The target is a MarR family transcriptional regulator from Pyrodictiaceae.

Target sequence: MFFKTKTWRNLPLEYLILEELERRGGRARDSELYEAISGQTSATFAELLKALMKLEMQGLVEVIVVKEDVREVRLARQTR

Starting antibody Fv, with heavy (HC) and light (LC) chains each numbered sequentially: VH: EVQLVESGGGLVQPGGSLRLSCAASGFILIFARIHWVRQAPGKGLEWVGLILDILNFAIYDPKFQDRATISADNSKNTAYLQMNSLRAEDTAVYYCARYKSSIFDYWGQGTLVTVSS VL: DIQMTQSPSSLSASVGDRVTITCRASRDIKKYLNWYQQKPGKAPKVLIYYANKLHEGVPSRFSGSGSGTDYTLTISSLQPEDFATYYCLQHVIAHFTFGQGTKVEIK

This is the structural model for those sequences.
């Protein structure tokens, strides 16, 4: 299902995550992603984690648990 | 090898509509960010919007939000730009481009849309 | 919206000249700026990404610099194949915004 958004407000959180991962060479910690995009969104950290799960289910990223409450997120090879 | 080919341009009357196609080869389009960029004759590049079909979203420049729709058909590995309520200022070459690694790495050759009575 | 103001709109130069083109963003774009080259009848091609990084296969006479709101593309010694139109692009936020272009013409 498609949705349309205004360009400078309410950008999809998944788009912001993918863009930030690309800027970092394809990998980042979940906290780093949140910090980098927090000025562009009102989303909470919990909403970020839900977005990461959606991206992983769609095969766009891999989410690797590094330790309790710390995740590393990587762009999937097929999307690169 | 990656390739993008636009088609569907031509002459349309003001107020009309058209649908442009962007056929991709060498990669699976629905996993890619596909953007549309246009260029009026003798003018600069203008960003229209993007699609990432696997996530079911598209993002548009506000000036096109109410009359443009970007979509994709995975069975044809093709993206589309539907433009309605066309005006003379919509006359342009329309490009599709793949956005990857923070750049537009591949572009089609463009398709010309002329809006004229 | 982020406006990109590119200058000059055109310039005339000779082979061997040093050419400088600037882009100013209406707000900090954090070096998320590309430079593209376009020749008549052709699609654009990327030269520089992340403000100062040379894309593969691009000659070293091209360089980029800048941060914040002010960015510059430099061609250290203009060659015949460099006569083209150049565009900056901000990609910090969708919707993306191109500068209006700089046409580099042979004198």
């Amino acid at each position: 299902m498609f949705f349309k958004t205004k360009t400078w407000r309410n950008l999809p959180l998944e788009y912001l995550i993918l863009e930030e991962l690309e800027r970092r060479g394809g990998r980042a910690r979940d906290s780093e992603l949140y910090e980098a995009i927090s000025g562009q969104t009102s989303a909470t950290f919990a909403e970020l984690l839900k977005a990461l799960m959606k991206l992983e289910m769609q095969g766009l990223v891999e989410v690797i648990v590094v330790k309790e409450d710390v995740r590393e997120v990587r762009l999937a090879r097929q999307t690169r | 090898e990656v390739q993008l080919v636009e088609s569907g341009g031509g002459l349309v009357q003001p107020g009309g509509s058209l649908r442009l196609s962007c056929a991709a080869s060498g990669f699976i389009l629905i996993f890619a960010r596909i953007h549309w960029v246009r260029q009026a004759p003798g003018k600069g590049l203008e960003w229209v919007g993007l699609i990432l079909d696997i996530l079911n979203f598209a993002i548009y420049d506000p000036k096109f939000q109410d009359r443009a729709t970007i979509s994709a058909d995975n069975s044809k590995n093709t993206a589309y730009l539907q433009m309605n309520s066309l005006r003379a200022e919509d006359t342009a070459v329309y490009y599709c481009a793949r956005y990857k690694s923070s750049i537009f790495d591949y572009w089609g050759q463009g398709t010309l849309v002329t809006v004229s009575s | 919206d982020i406006q990109m103001t590119q200058s000059p709109s055109s310039l005339s130069a000779s082979v061997g000249d040093r050419v400088t083109i600037t882009c100013r963003a209406s707000r900090d774009i954090k070096k998320y700026l590309n430079w593209y080259q376009q020749k008549p009848g052709k699609a654009p091609k990327v030269l520089i990404y992340y403000a100062n990084k040379l894309h593969e296969g691009v000659p070293s006479r091209f360089s980029g610099s800048g941060s914040g709101t002010d960015y510059t593309l430099t061609i250290s010694s203009l060659q015949p194949e460099d006569f083209a139109t150049y565009y900056c692009l901000q990609h910090v936020i969708a919707h993306f915004t191109f500068g209006q272009g700089t046409k580099v013409e042979i004198k």

Binding has not been measured; every structure and outcome here is a computational prediction.

## Candidate 1: LC position 96

Introducing LC Phe96Ala into the starting design, the first baseline, loosens its predicted grip on the target. The CDR-L3 phenylalanine only grazes target Tyr15, yet with alanine no reliable pose emerges. The ring may support the surrounding loops, and it stays.

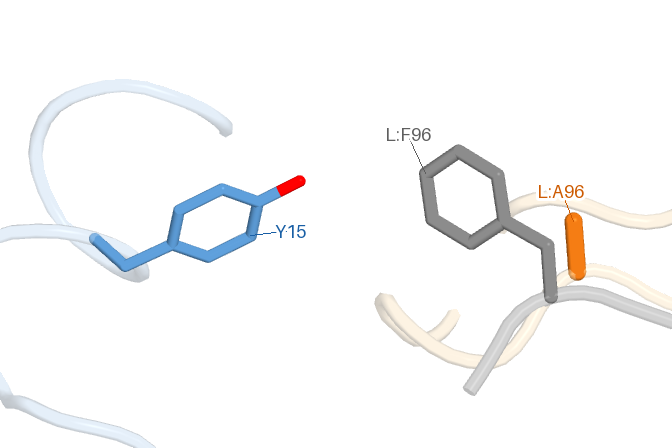
LC Phe96Ala beside target Tyr15, with the old side chain gray, the new one orange and target residues blue. In every panel, a dashed line is a polar contact in that particular model; a bond that most other predictions lack is treated as absent in the text.

## Candidate 2: HC position 56

Checked in silico, HC Asn56Tyr looks like a wash. This CDR-H2 asparagine brushes target Met1, Phe2 and Phe3, while tyrosine finds no lasting partner. Little seems to depend on that contact, and the baseline stands.

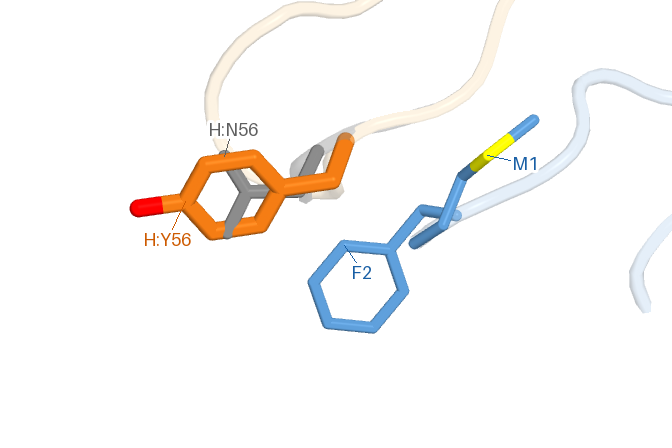
HC Asn56Tyr near target Met1 and Phe2.

## Candidate 3: HC positions 57 and 100

Per the model, HC Phe57Tyr with HC Lys100Glu probably lowers affinity. In the baseline, Phe57 of CDR-H2 packs against target Phe3, Pro12 and Tyr15, and Lys100 of CDR-H3 hydrogen-bonds to the backbone of target Arg80. The variant cannot be placed with confidence. Either the added hydroxyl or the reversed charge could be responsible, and neither is kept.

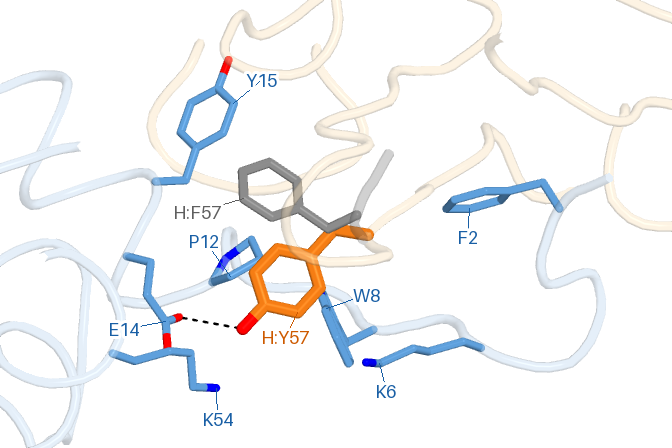
HC Phe57Tyr with target residues including Pro12, Glu14 and Tyr15.

## Candidate 4: LC position 92

LC Val92Ile seems not to matter for predicted binding. Both residues hydrogen-bond to target Arg23 through the CDR-L3 backbone, which needs no particular side chain. The pose shifts and HC Tyr99 stops packing on target Glu19, without evident cost. Valine stays.

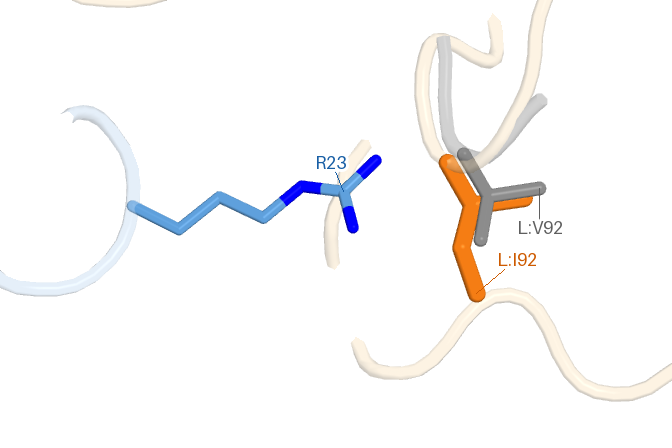
LC Val92Ile beside target Arg23.

## Candidate 5: HC position 33

In the HC Arg33Lys variant, the modelled hold on the target is stronger. Lysine preserves this CDR-H1 position's salt bridges to target Glu19 and Glu22 and, in a shifted pose, packs on target Tyr15 instead of Glu22. Its slimmer, flexible chain may fit better against the ring while still delivering a positive charge. This becomes the baseline.

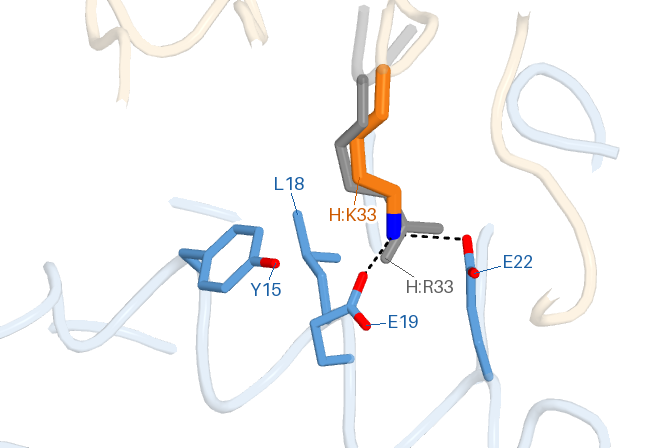
HC Arg33Lys among target Tyr15, Leu18, Glu19 and Glu22.

## Candidate 6: HC position 52

HC Leu52Lys may make the antibody a weaker binder than the baseline, the model predicts. Either CDR-H2 side chain scarcely reaches target Leu18, but the pose moves, and HC Leu55 leaves target Leu55 and Leu60 for Tyr15. Losing that hydrophobic packing plausibly explains the decline. Leucine is retained.

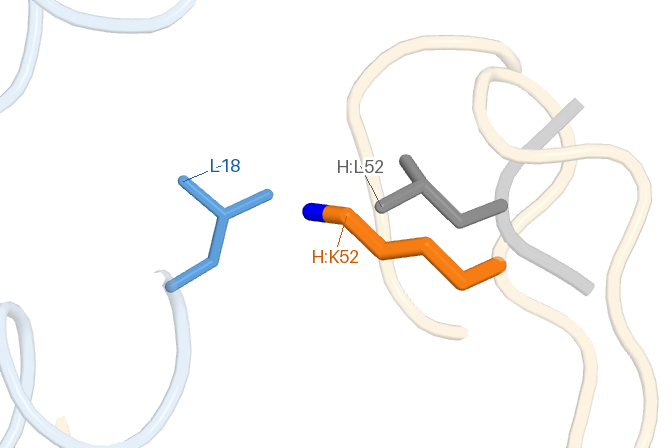
HC Leu52Lys near target Leu18.

## Candidate 7: HC position 102

Grafting HC Ser102Leu onto the baseline improves its predicted grip. The CDR-H3 serine makes only glancing contact with target Glu22 and Arg23, whereas leucine packs on Glu19 and Arg23. Charged residues have hydrocarbon stems, and covering them probably helps. LC Val92 also gains packing on target Arg9, and the substitution is carried forward.

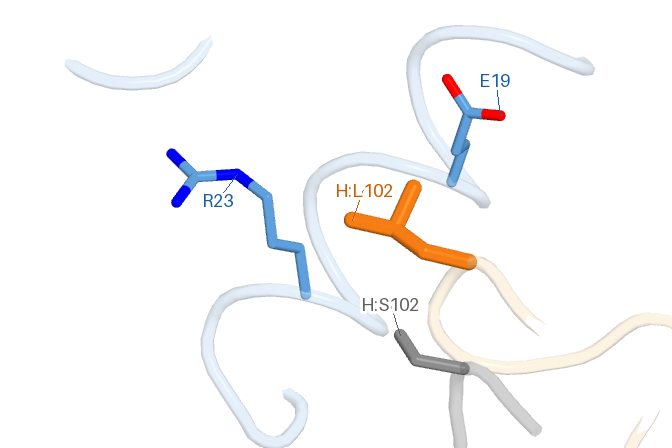
HC Ser102Leu against target Glu19 and Arg23.

## Candidate 8: HC position 101

By computation, HC Ser101Asn comes out about even. Asparagine keeps the CDR-H3 backbone hydrogen bond to target Glu22 but gives up serine's packing and its bond to that residue's backbone. As the pose adjusts, gains such as HC Ile59 packing on target Leu11 and Tyr15 may offset the losses. Serine remains.

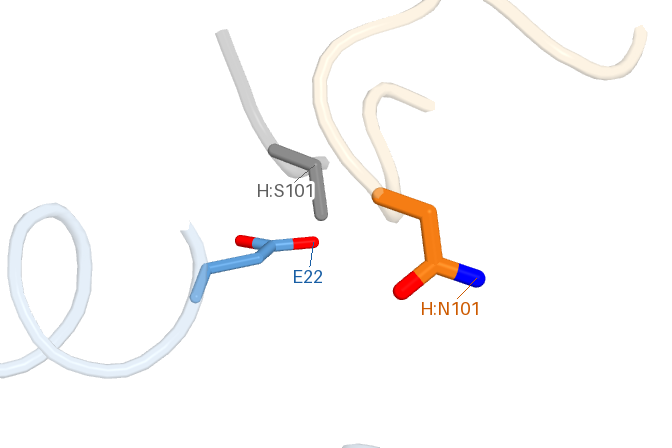
HC Ser101Asn beside target Glu22.

## Candidate 9: HC positions 31 and 52, LC position 27

The model suggests that HC Phe31Trp, HC Leu52Tyr and LC Arg27Val together reduce affinity. Trp31 keeps phenylalanine's contacts with target Leu60, Gln78 and Thr79, and Tyr52 adds packing on target Tyr15 and Leu18. Val27, in CDR-L1, loses arginine's hydrogen bond to the backbone of target Trp8.

As with lysine at HC 52, HC Leu55 slips off target Leu55 and Leu60. That recurring loss is suggestive, but no single substitution can be blamed. All three are dropped.

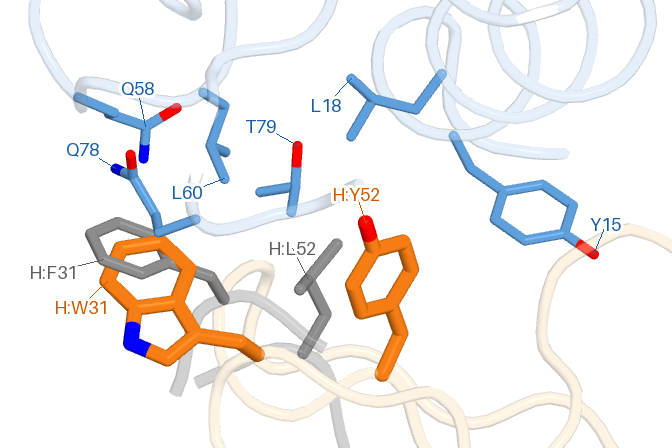
HC Phe31Trp and Leu52Tyr with target Tyr15, Leu18, Leu60, Gln78 and Thr79.

## Candidate 10: HC position 54, LC position 32

HC Ile54Ser with LC Tyr32Gln seems to hurt predicted binding severely. Ile54 of CDR-H2 rests on target Leu60, while Tyr32 of CDR-L1 packs on target Trp8 and Arg9 and hydrogen-bonds to Gln40. With both replaced by smaller polar residues, no dependable pose is found. Lost packing is a likely cause, though the two effects cannot be separated. The baseline stands.

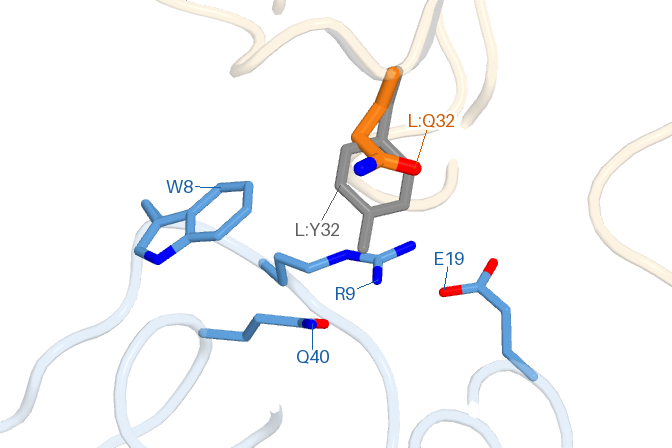
LC Tyr32Gln, laid onto the earlier pose, with target Trp8, Arg9, Glu19 and Gln40.

## Candidate 11: HC positions 32 and 55

With HC Ala32His and HC Leu55Met, the computed hold is firmer. Alanine in CDR-H1 has no steady partner, whereas histidine hydrogen-bonds to the backbone of target Gln78 and packs on Thr79, a contact HC Phe31 loses. The longer, flexible methionine keeps target Leu55 and Leu60 and also reaches Glu14 and Gln58. Either could supply the gain, and both enter the baseline.

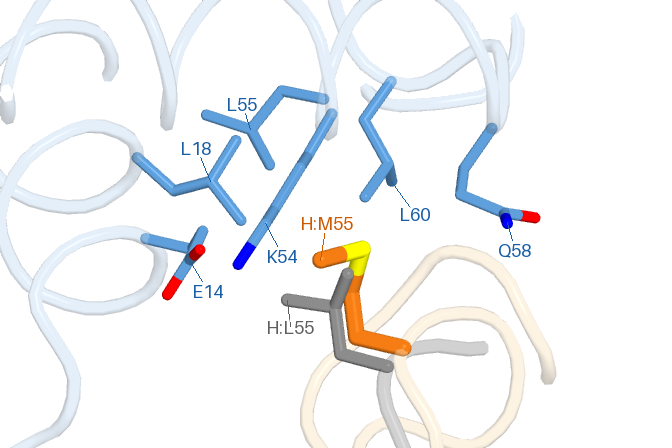
HC Leu55Met among target Glu14, Leu55, Gln58 and Leu60.

## Candidate 12: HC positions 31 and 57

HC Phe31Ile with HC Phe57Val is expected to bind less tightly than the baseline. Ile31 keeps target Leu60 and Gln78, exchanging Gly59 for Thr79. Val57 keeps target Pro12 but no longer reaches Glu14. Branched aliphatic side chains may cover these surfaces less well than rings, although the pairing obscures which matters. Both phenylalanines stay.

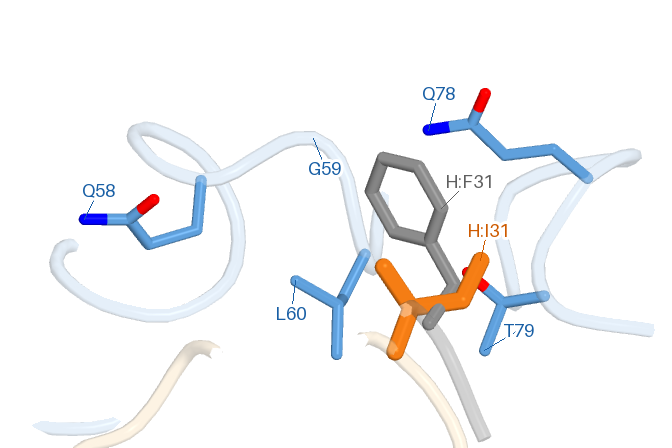
HC Phe31Ile near target Gly59, Leu60, Gln78 and Thr79.

## Candidate 13: HC position 58

Adding HC Ala58Thr to the baseline leaves its predicted grip essentially unchanged. Neither residue at this CDR-H2 position makes steady contact with the target in the current pose, which fits the neutral result. Alanine is kept.

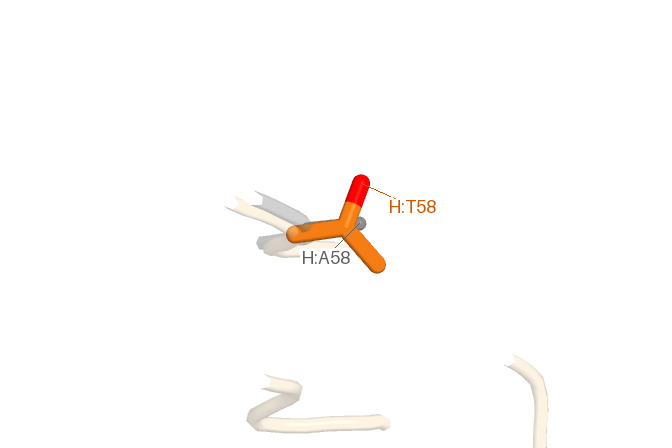
HC Ala58Thr, with no target residue close enough to draw.

## Candidate 14: LC position 94

In silico, LC Ala94Tyr looks like a major downgrade. The CDR-L3 alanine just skims target Leu11, while tyrosine packs on Leu11, Tyr15 and Glu19 and hydrogen-bonds to the latter two. However, the pose shifts: HC Phe31 loses target Leu60, and HC Met55 loses target Leu55 and Gln58. The bulky ring apparently buys local contacts by displacing more valuable ones. Alanine stays.

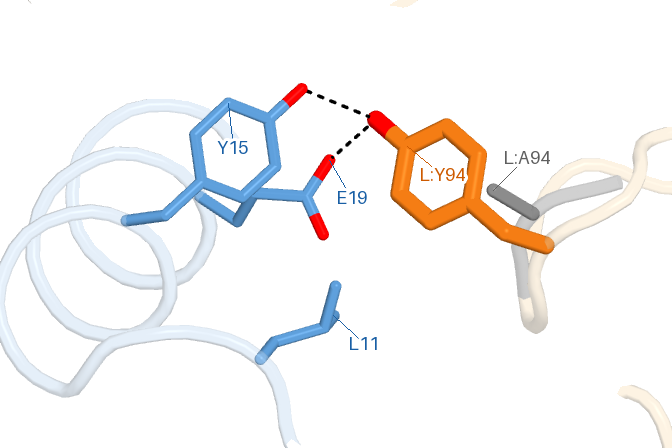
LC Ala94Tyr with target Leu11, Tyr15 and Glu19, the old binder laid onto the new pose.

## Candidate 15: HC position 99, LC positions 32 and 92

According to the model, combining HC Tyr99Trp, LC Tyr32Phe and LC Val92Glu probably boosts affinity. In CDR-H3, tyrosine's packing on target Tyr15 gives way to a tryptophan hydrogen bond with Glu19. Both LC positions move from target Trp8 and Arg9 to Arg23, Phe32 by packing and Glu92 by a backbone hydrogen bond, with no salt bridge.

In the new pose, HC Lys33 pairs with target Glu19 instead of Glu22, and HC Leu50 and Ile59 gain packing on target Tyr15 and Leu11, respectively. Credit belongs to the set, which is kept.

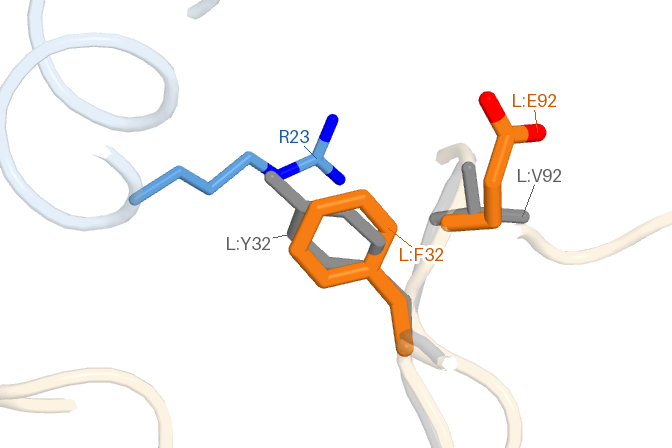
LC Val92Glu and Tyr32Phe beside target Arg23, the old binder laid onto the new pose.

## The resulting design

Candidate 15 is the best overall, with a confidently modelled interface and far better predicted binding than the start. It carries HC Ala32His, Arg33Lys, Leu55Met, Tyr99Trp and Ser102Leu, plus LC Tyr32Phe and Val92Glu.

Final sequence: VH: EVQLVESGGGLVQPGGSLRLSCAASGFILIFHKIHWVRQAPGKGLEWVGLILDIMNFAIYDPKFQDRATISADNSKNTAYLQMNSLRAEDTAVYYCARWKSLIFDYWGQGTLVTVSS VL: DIQMTQSPSSLSASVGDRVTITCRASRDIKKFLNWYQQKPGKAPKVLIYYANKLHEGVPSRFSGSGSGTDYTLTISSLQPEDFATYYCLQHEIAHFTFGQGTKVEIK

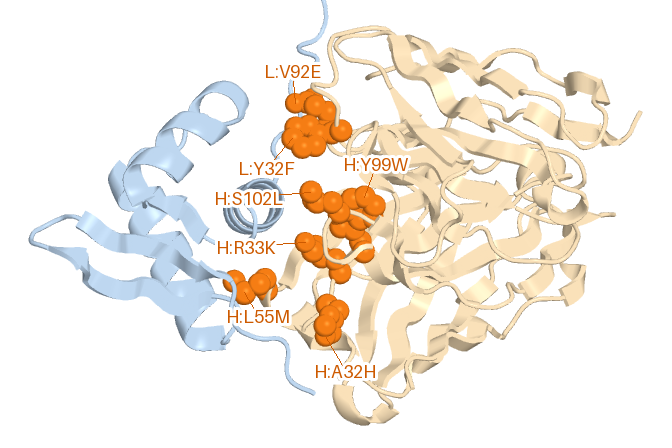
The final complex, with the target pale blue, the binder pale orange and side chains that differ from the start as orange spheres.

## What the target asks of a binder

The predictions favor hydrophobic cover of two target surfaces. HC Phe31, Ile54 and Met55 gather on target Leu60, with Met55 extending to Leu55 and Gln58. HC Leu50, Phe57 and Ile59 surround target Tyr15, with Pro12 and Leu11 alongside.

Along target Glu19, Glu22 and Arg23, they favor lysine at HC 33 for a salt bridge and leucine at HC 102 for packing. HC Trp99 donates a hydrogen bond to Glu19, while Arg23 meets an aromatic ring at LC 32 and the backbone of LC 91 and 92.

The modelled results argue for keeping LC 94 small, LC 96 a phenylalanine and HC 52 a leucine, and, less certainly, for preserving phenylalanine at HC 31 and 57. Above all, they discourage adding local contacts at the price of pulling the HC away from target Leu55 and Leu60.